Scientist: The target is a bacterial HTH merR-type domain-containing protein.

Target sequence: MSKCMIESKPMVDPAGVYSVKRTCAKLEISYKTLRSYRMKGLIQPMNPTTSRRLKYTGQSILDCWSKICLL

Starting nanobody sequence: QLQLQESGPGLVKPSETLSLTCTVSGGSVSARNTWNGWIRQPPGKGLEWIGHIDDSGRTSYNPSLENRVTISVDTSKNQFSLKLSSVTAADTAVYYCARLSVDSKTGKATSVRGQGTLVTVSS

Computed backbone of the complex, before any changes:
């Protein structure tokens, strides 16, 4: 049985919009780790990656977490 | 005790569709707060996430595969499945079904993986 590295489901509104700071807080990860996840395709922002301020939906946060837990 | 078992052909011809089924026992495939999905490991390489489907039926797929992947649930058979179209030799891998469950009281997550099944793409 694979062990989930983030043992708690992020408490997010799936339709909500979260800043990079809030996304890191919900996933309990650093900015560096979030960037790594984005570069690996484990999470995608809702706006273009060329944007000054990236935003993430609550659903994308849940999807990222579930991918990490399944791996 | 919840268990997952992969089933399907071990050999698929190029350009055809790879089709696998995961049978869930000891729990419901559609239980709340669950994600059921597929991962694979090509020979000599690391694990690759393929996709998953949550308890509401929402799917999420690996962007590199999403044009070719469908994951679905059959609640009457307590199964979920993978279809990967237009396969090539690069799709040869051990395929695992996997499930993530969350305890609604504690928020704790538990993952379970099947034993895996080798699928070879060869003419």
């Amino acid at each position: 049985m694979s062990k989930c590295m983030i043992e708690s489901k992020p408490m997010v509104d799936p339709a909500g919009v979260y800043s990079v700071k809030r996304t890191c807080a919900k996933l309990e990860i650093s900015y560096k780790t979030l960037r790594s996840y984005r570069m690996k395709g484990l999470i995608q922002p809702m706006n273009p990656t060329t944007s000054r301020r990236l935003k993430y939906t609550g659903q994308s946060i849940l999807d990222c977490w579930s991918k990490i837990c399944l791996l | 005790q919840l268990q997952l078992q992969e089933s399907g052909p071990g050999l698929v011809k190029p350009s055809e569709t790879l089709s696998l089924t995961c049978t869930v026992s000891g729990g419901s495939v559609s239980a709340r707060n669950t994600w059921n999905g597929w991962i694979r490991q090509p020979p000599g390489k690391g694990l690759e996430w393929i996709g998953h489907i949550d308890d509401s039926g929402r799917t999420s797929y690996n962007p590199s595969l999403e044009n070719r992947v469908t994951i679905s649930v059959d609640t009457s058979k307590n199964q979920f499945s993978l279809k990967l179209s237009s396969v090539t030799a690069a799709d040869t891998a051990v395929y695992y079904c996997a499930r993530l469950s969350v305890d609604s009281k504690t928020g704790k997550a538990t993952s379970v993986r099947g034993q895996g099944t080798l699928v070879t793409v060869s003419s």

All structures and binding outcomes here are computed predictions, not measurements.

The first step changes binder arginine 99 to histidine and glycine 107 to tyrosine, both in CDR3. What happens?

Colleague: Arg99 grazes target Leu70, and Gly107 lightly touches target Glu7, Ser8 and Lys9. Predicted affinity is about the same, so the start remains the parent sequence. His99 still grazes Leu70, while Tyr107 forms a backbone hydrogen bond with Lys9 and rests against target Met11, without a net benefit for the pair.

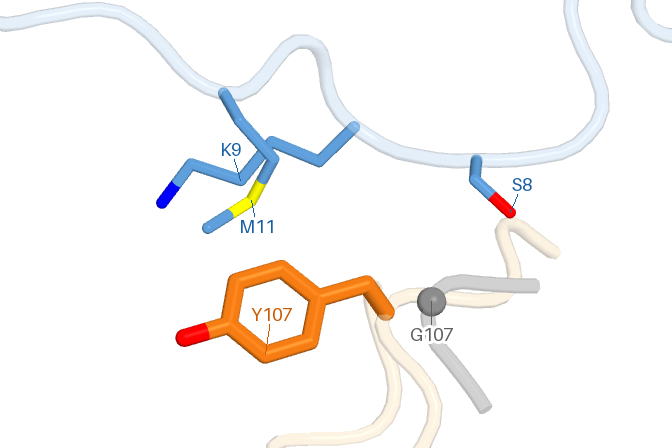
Glycine 107 to tyrosine, with the old residue gray, the new one orange, and target Ser8, Lys9 and Met11 blue. Dashes in these pictures mark polar contacts in a single prediction; the discussion ignores those that don't recur across predictions.

Scientist: What about tryptophan 35 to leucine, in CDR1?

Colleague: Trp35 lies against Trp65 and Ser66 on a target helix. The substitution is favored by the calculation and enters the parent sequence. Leu35 only brushes target Ser66 and Leu70, and binder His52 loses its hydrogen bond to Ser66, so the contacts don't explain the gain. A smaller hydrophobic side chain may fit more comfortably against the helix.

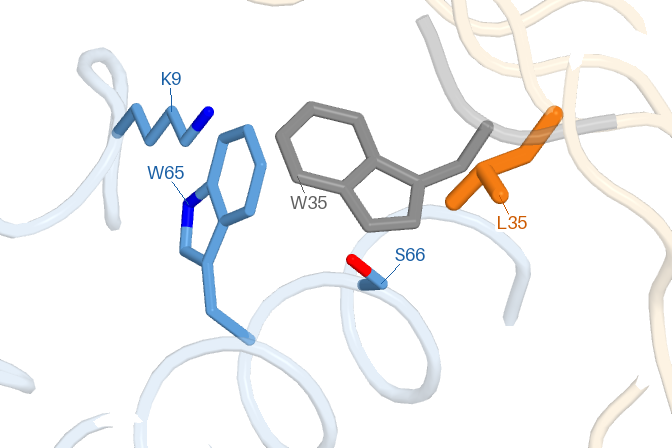
Tryptophan 35 to leucine, with target Lys9, Trp65 and Ser66.

Scientist: And glycine 107 to leucine?

Colleague: In this parent sequence, Gly107 shares a backbone hydrogen bond with target Lys9. Predicted affinity is essentially unchanged, and glycine stays. Leu107 keeps that bond and meets target Met11. Binder Val102 also gains contact with Lys9, and binder Ser111 bonds to the backbone of target Cys4. Since neither leucine nor tyrosine brings an evident gain, reaching Met11 seems to be worth little.

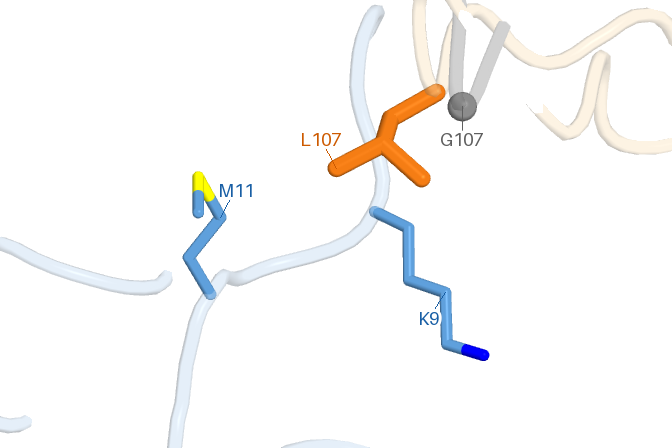
Glycine 107 to leucine, with target Lys9 and Met11.

Scientist: The next step pairs arginine 58 to lysine, in CDR2, with alanine 98 to leucine, in CDR3.

Colleague: Arg58 forms a salt bridge with target Asp63, and Ala98 just reaches target Leu70. Predicted affinity is much lower, so neither substitution is kept. The variant has no reliable modelled placement on the target. Lysine keeps the charge but has less reach, and leucine may crowd the space around position 98, but this step cannot separate those effects.

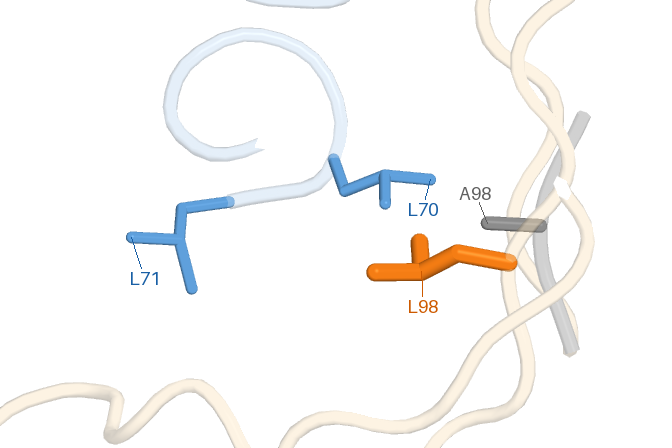
Alanine 98 to leucine, with target Leu70 and Leu71.

Scientist: How does histidine 52 to tryptophan fare, in CDR2?

Colleague: His52 rests on target Leu70. The calculation disfavors the substitution, and histidine stays. Trp52 contacts target Asp63 as well as Leu70, and binder Ser111 gains a hydrogen bond to the backbone of target Ser2. The added contacts don't account for the loss, though the bulky ring may sit poorly beside the charged Asp63.

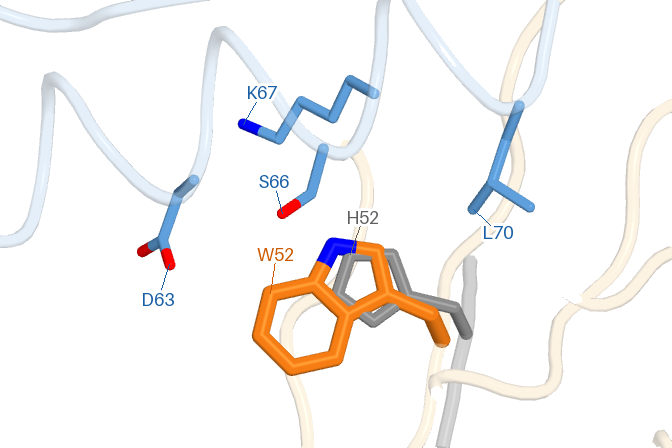
Histidine 52 to tryptophan, with target Asp63, Ser66, Lys67 and Leu70.

Scientist: What about lysine 108 to arginine together with serine 111 to threonine, both in CDR3?

Colleague: Both old residues make only faint contacts, Lys108 with target Glu7 and Ser8, and Ser111 with target Lys3 and Cys69. Predicted affinity is higher, and both substitutions join the parent sequence. Arg108 touches the same residues just as lightly, while Thr111 hydrogen bonds to the backbone of Cys69. Threonine's methyl group may help orient its hydroxyl, although neither substitution can be credited alone.

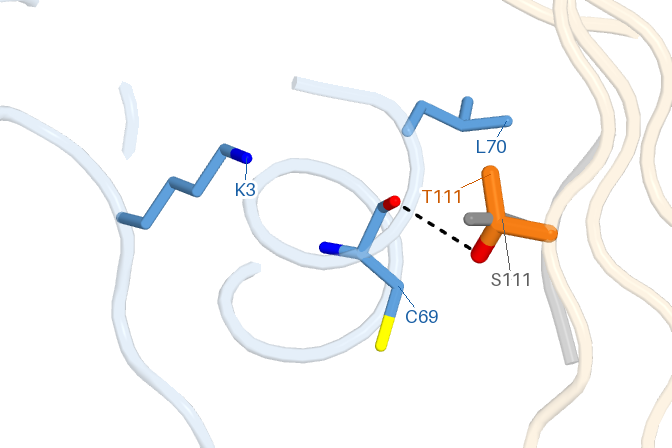
Serine 111 to threonine, with target Lys3, Cys69 and Leu70.

Scientist: Then threonine 111 to tryptophan?

Colleague: Thr111 holds that hydrogen bond to the backbone of target Cys69. This step is strongly disfavored by the calculation, so threonine remains. Trp111 loses the bond and hardly meets Cys69. The site probably suits a small hydroxyl group that can approach the target's main chain, which a large ring cannot imitate.

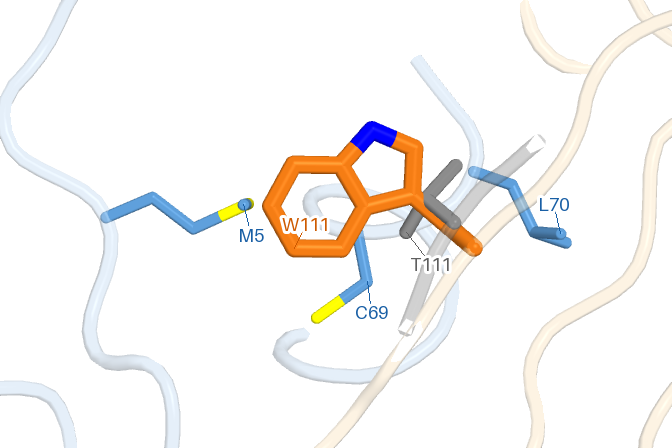
Threonine 111 to tryptophan, with target Met5, Cys69 and Leu70.

Scientist: In CDR2, what comes of arginine 58 to isoleucine with serine 60 to glycine?

Colleague: Arg58 pairs with the negative charge of target Asp63, and Ser60 grazes target Lys67. Predicted affinity is far lower, and the parent sequence stands. The nanobody is modelled in a different position, with Ile58 against target Lys32 and Ser36, and Gly60 just touching target Thr33. Losing the salt bridge plausibly removes an anchor, though glycine's flexibility could also contribute.

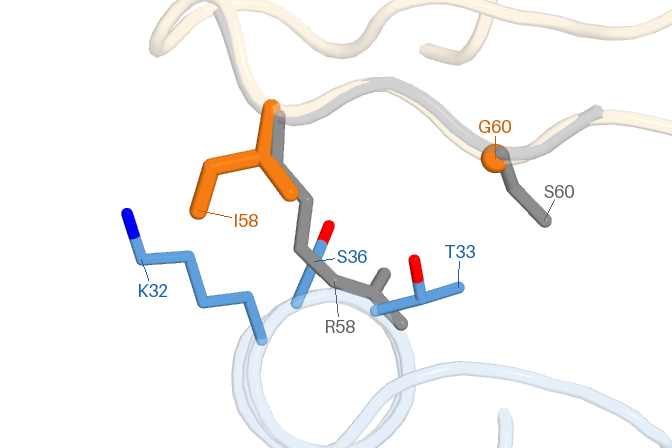
Arginine 58 to isoleucine and serine 60 to glycine, with the old binder laid onto the new pose beside target Lys32, Thr33 and Ser36.

Scientist: What does alanine 109 to isoleucine do in CDR3?

Colleague: Ala109 sits against target Trp65, and its backbone hydrogen bonds to that of target Glu7. The calculation heavily disfavors isoleucine, so alanine is retained. No dependable arrangement of the complex emerges. A side chain that branches so near the main chain may be too wide to fit beside Trp65 while the backbones stay paired.

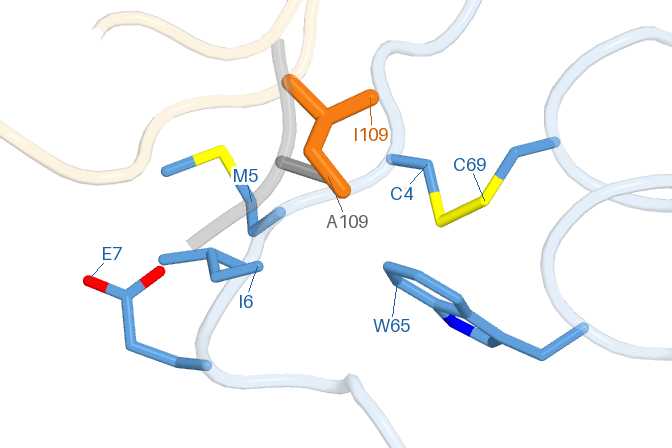
Alanine 109 to isoleucine, with target Cys4, Met5, Ile6, Glu7, Trp65 and Cys69.

Scientist: And aspartate 103 to glutamate, in the same loop?

Colleague: Asp103 has no consistent contact with the target. The calculation rates the two about equally, and aspartate stays. Glu103 finds no lasting partner either, so lengthening the side chain while keeping its charge probably leaves the interface alone.

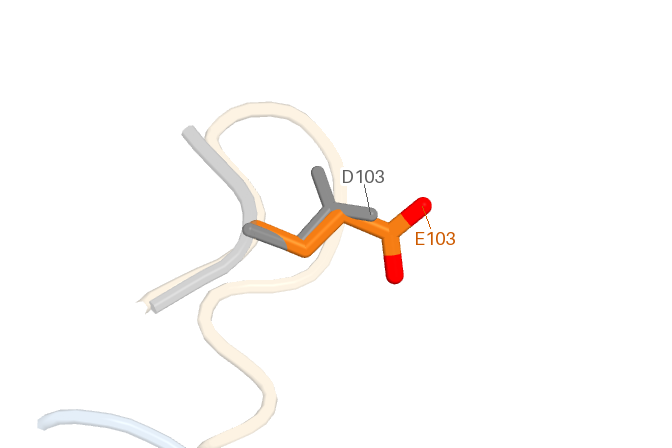
Aspartate 103 to glutamate, with no target residue close enough to be drawn.

Scientist: What happens with alanine 98 to tyrosine?

Colleague: Ala98 makes only glancing contact with target Leu70. Predicted affinity is much lower, and the substitution is dropped. The variant cannot be placed on the target with confidence. Here position 98 changes alone, and the result matches the earlier pair containing leucine. A residue with little target contact may still need to be small.

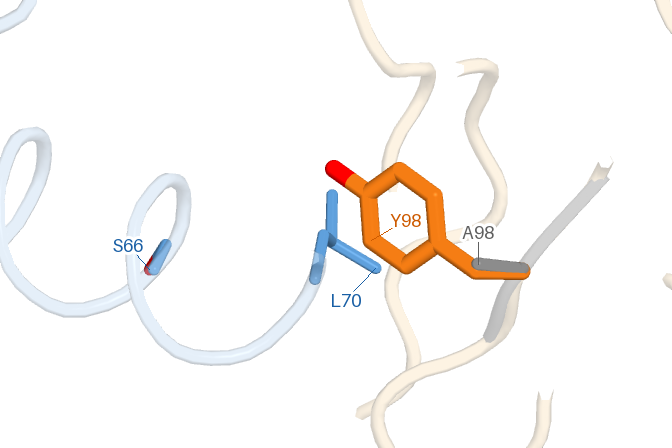
Alanine 98 to tyrosine, with the variant laid onto the earlier design's pose near target Ser66 and Leu70.

Scientist: Back in CDR1, how about leucine 35 to serine?

Colleague: Leu35 now lies against target Ser66. Serine is disfavored by the calculation, so leucine stays. Ser35 only skims target Leu70, while elsewhere binder Pro63 picks up contact with target Gln44. A short polar side chain probably leaves unfilled the space that leucine covers.

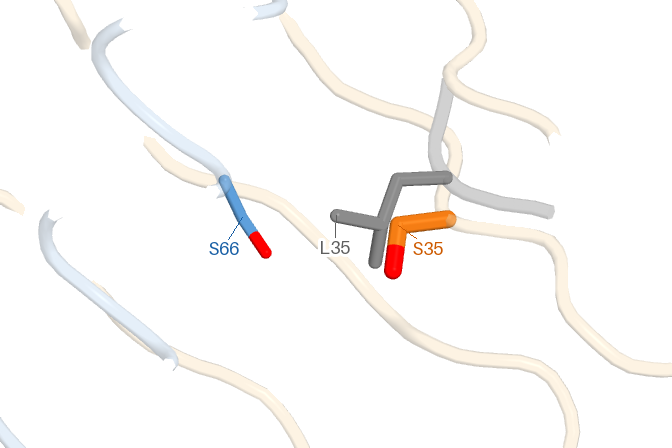
Leucine 35 to serine, with target Ser66.

Scientist: The next step combines arginine 108 to leucine and threonine 111 to isoleucine.

Colleague: Arg108 brushes target Glu7 and Ser8, and Thr111 bonds to the backbone of target Cys69. The pair has lower predicted affinity and is not carried forward. Leu108 keeps the faint contacts, and Ile111 presses against Cys69 without the hydrogen bond. Isoleucine branches like threonine but lacks its hydroxyl, a likely cost, although removing the positive charge near Glu7 may matter too.

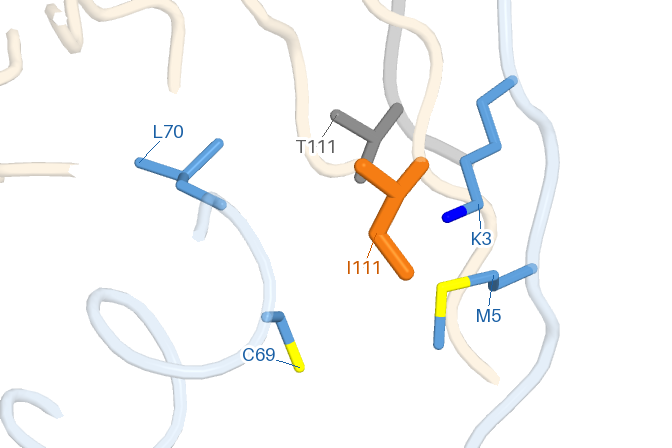
Threonine 111 to isoleucine, with target Lys3, Met5, Cys69 and Leu70.

Scientist: What about leucine 35 to phenylalanine?

Colleague: Leu35 again starts against target Ser66. With phenylalanine, predicted affinity is lower, and the parent sequence keeps leucine. Phe35 also meets Ser66, so the contacts give no explanation. Leucine's advantage over tryptophan, serine and phenylalanine suggests a preference for a medium-sized hydrophobic side chain without a rigid ring.

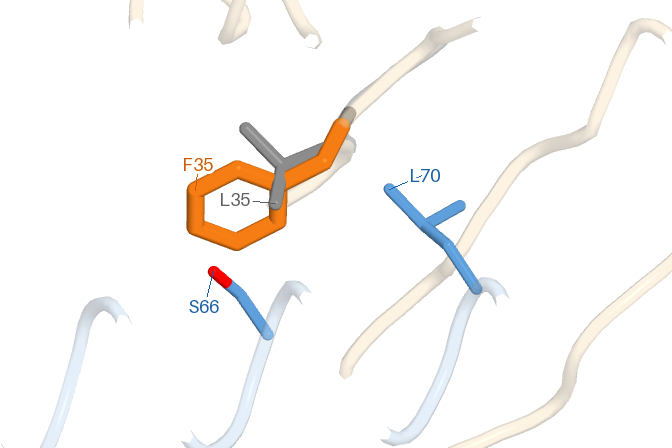
Leucine 35 to phenylalanine, with target Ser66 and Leu70.

Scientist: And glycine 107 to glutamate with alanine 109 to tyrosine?

Colleague: Gly107 and Ala109 make backbone hydrogen bonds to target Lys9 and Glu7 respectively, and Ala109 also contacts target Trp65. The calculation disfavors the pair, so both are left behind. Glu107 has no stable contact, and Tyr109 lies against Lys9 and Trp65. Both backbone bonds disappear, binder Leu35 loses target Ser66, and binder Val102 loses Trp65. Tyrosine may wedge CDR3 away from the target, consistent with isoleucine's result, but glutamate could share the responsibility.

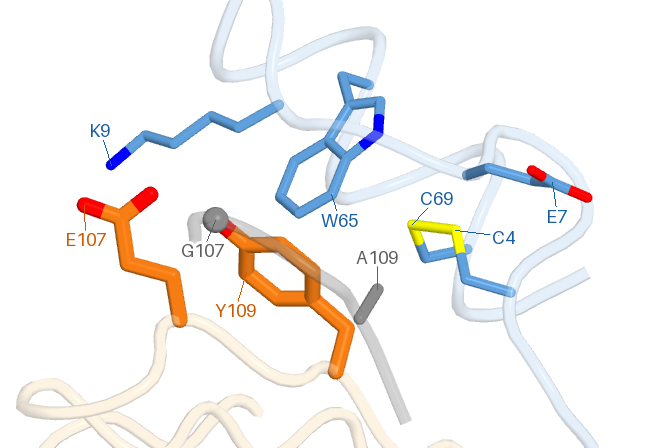
Alanine 109 to tyrosine and glycine 107 to glutamate, with target Cys4, Glu7, Lys9, Trp65 and Cys69.

Scientist: How does serine 60 to leucine fare, in CDR2?

Colleague: Ser60 scarcely reaches target Lys67. Leucine is favored by the calculation and becomes part of the parent sequence. Leu60 settles against target Asp63, and binder Leu35 shifts from target Ser66 to Leu70. The longer nonpolar side chain may cover more of the helix and shelter the salt bridge between Asp63 and binder Arg58.

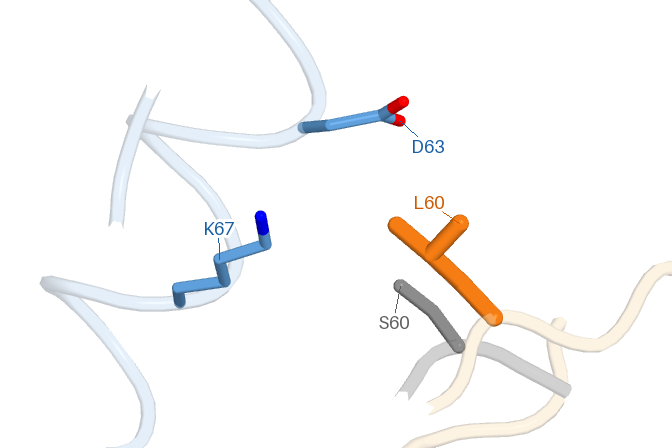
Serine 60 to leucine, with target Asp63 and Lys67.

Scientist: What about arginine 32 to serine, in CDR1, with arginine 108 to lysine?

Colleague: Arg32 has no persistent target contact, while Arg108 now forms a salt bridge with target Glu7. Predicted affinity is about level, and the parent sequence is unchanged. Ser32 also lacks a steady partner, and Lys108 only grazes target Glu7 and Ser8. That salt bridge therefore seems to add little, unless the two substitutions offset each other.

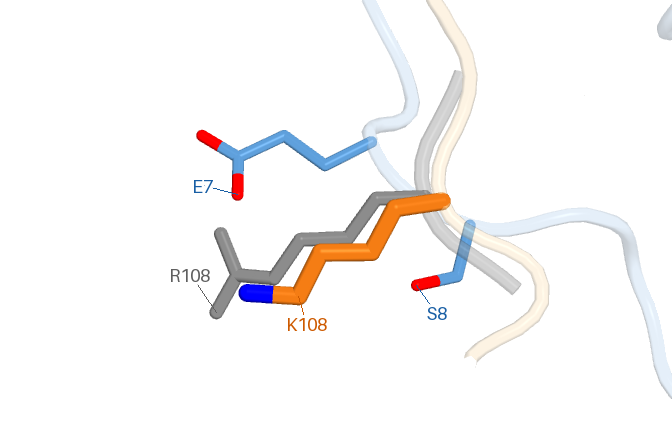
Arginine 108 to lysine, with target Glu7 and Ser8.

Scientist: Which variant ranks best overall?

Colleague: The one combining tryptophan 35 to leucine, serine 60 to leucine, lysine 108 to arginine and serine 111 to threonine. Its predicted affinity is much higher than that of the start, and its interface is modelled with confidence.

Final sequence: QLQLQESGPGLVKPSETLSLTCTVSGGSVSARNTLNGWIRQPPGKGLEWIGHIDDSGRTLYNPSLENRVTISVDTSKNQFSLKLSSVTAADTAVYYCARLSVDSKTGRATTVRGQGTLVTVSS

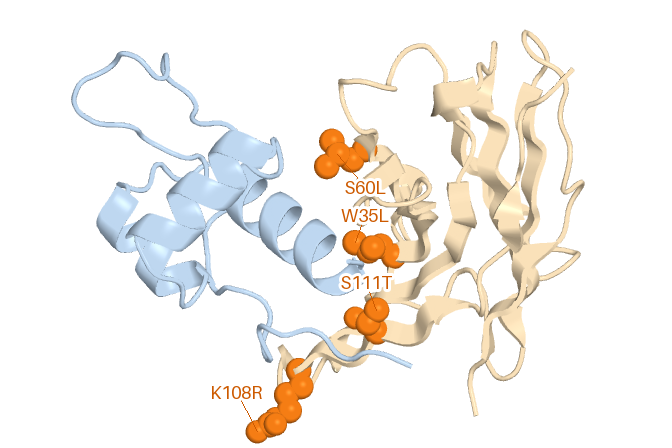
The whole final complex, with the target pale blue, the binder pale orange, and side chains that differ from the start as orange spheres.

Scientist: So what does this target want from a binder?

Colleague: The predictions favor largely hydrophobic cover over the target's last helix and tail. Binder Leu35 and His52 meet target Leu70, binder Leu100 and Val102 meet target Trp65, and framework Ile39, Leu47 and Trp49 gather around target Leu71. Of these binder positions, only 35 and 52 are varied, with leucine and histidine preferred. Beside target Asp63, the favored combination is arginine at 58 for the salt bridge and leucine at 60 for packing.

They also favor hydrogen bonds to the target's main chain. Binder Gly107 and Ala109 pair with target Lys9 and Glu7, binder Thr111 bonds to target Cys69, and framework Arg113 bonds to target Leu70 and Leu71. Binder positions 32 and 103 appear tolerant of the changes tried, 107 accepts leucine or tyrosine, and 108 seems to take either arginine or lysine.

The calculation argues against bulky side chains at binder positions 98, 109 and 111, tryptophan at 52, and aromatic rings or serine at 35. Replacing binder Arg58 also looks risky, although that evidence comes only from paired substitutions.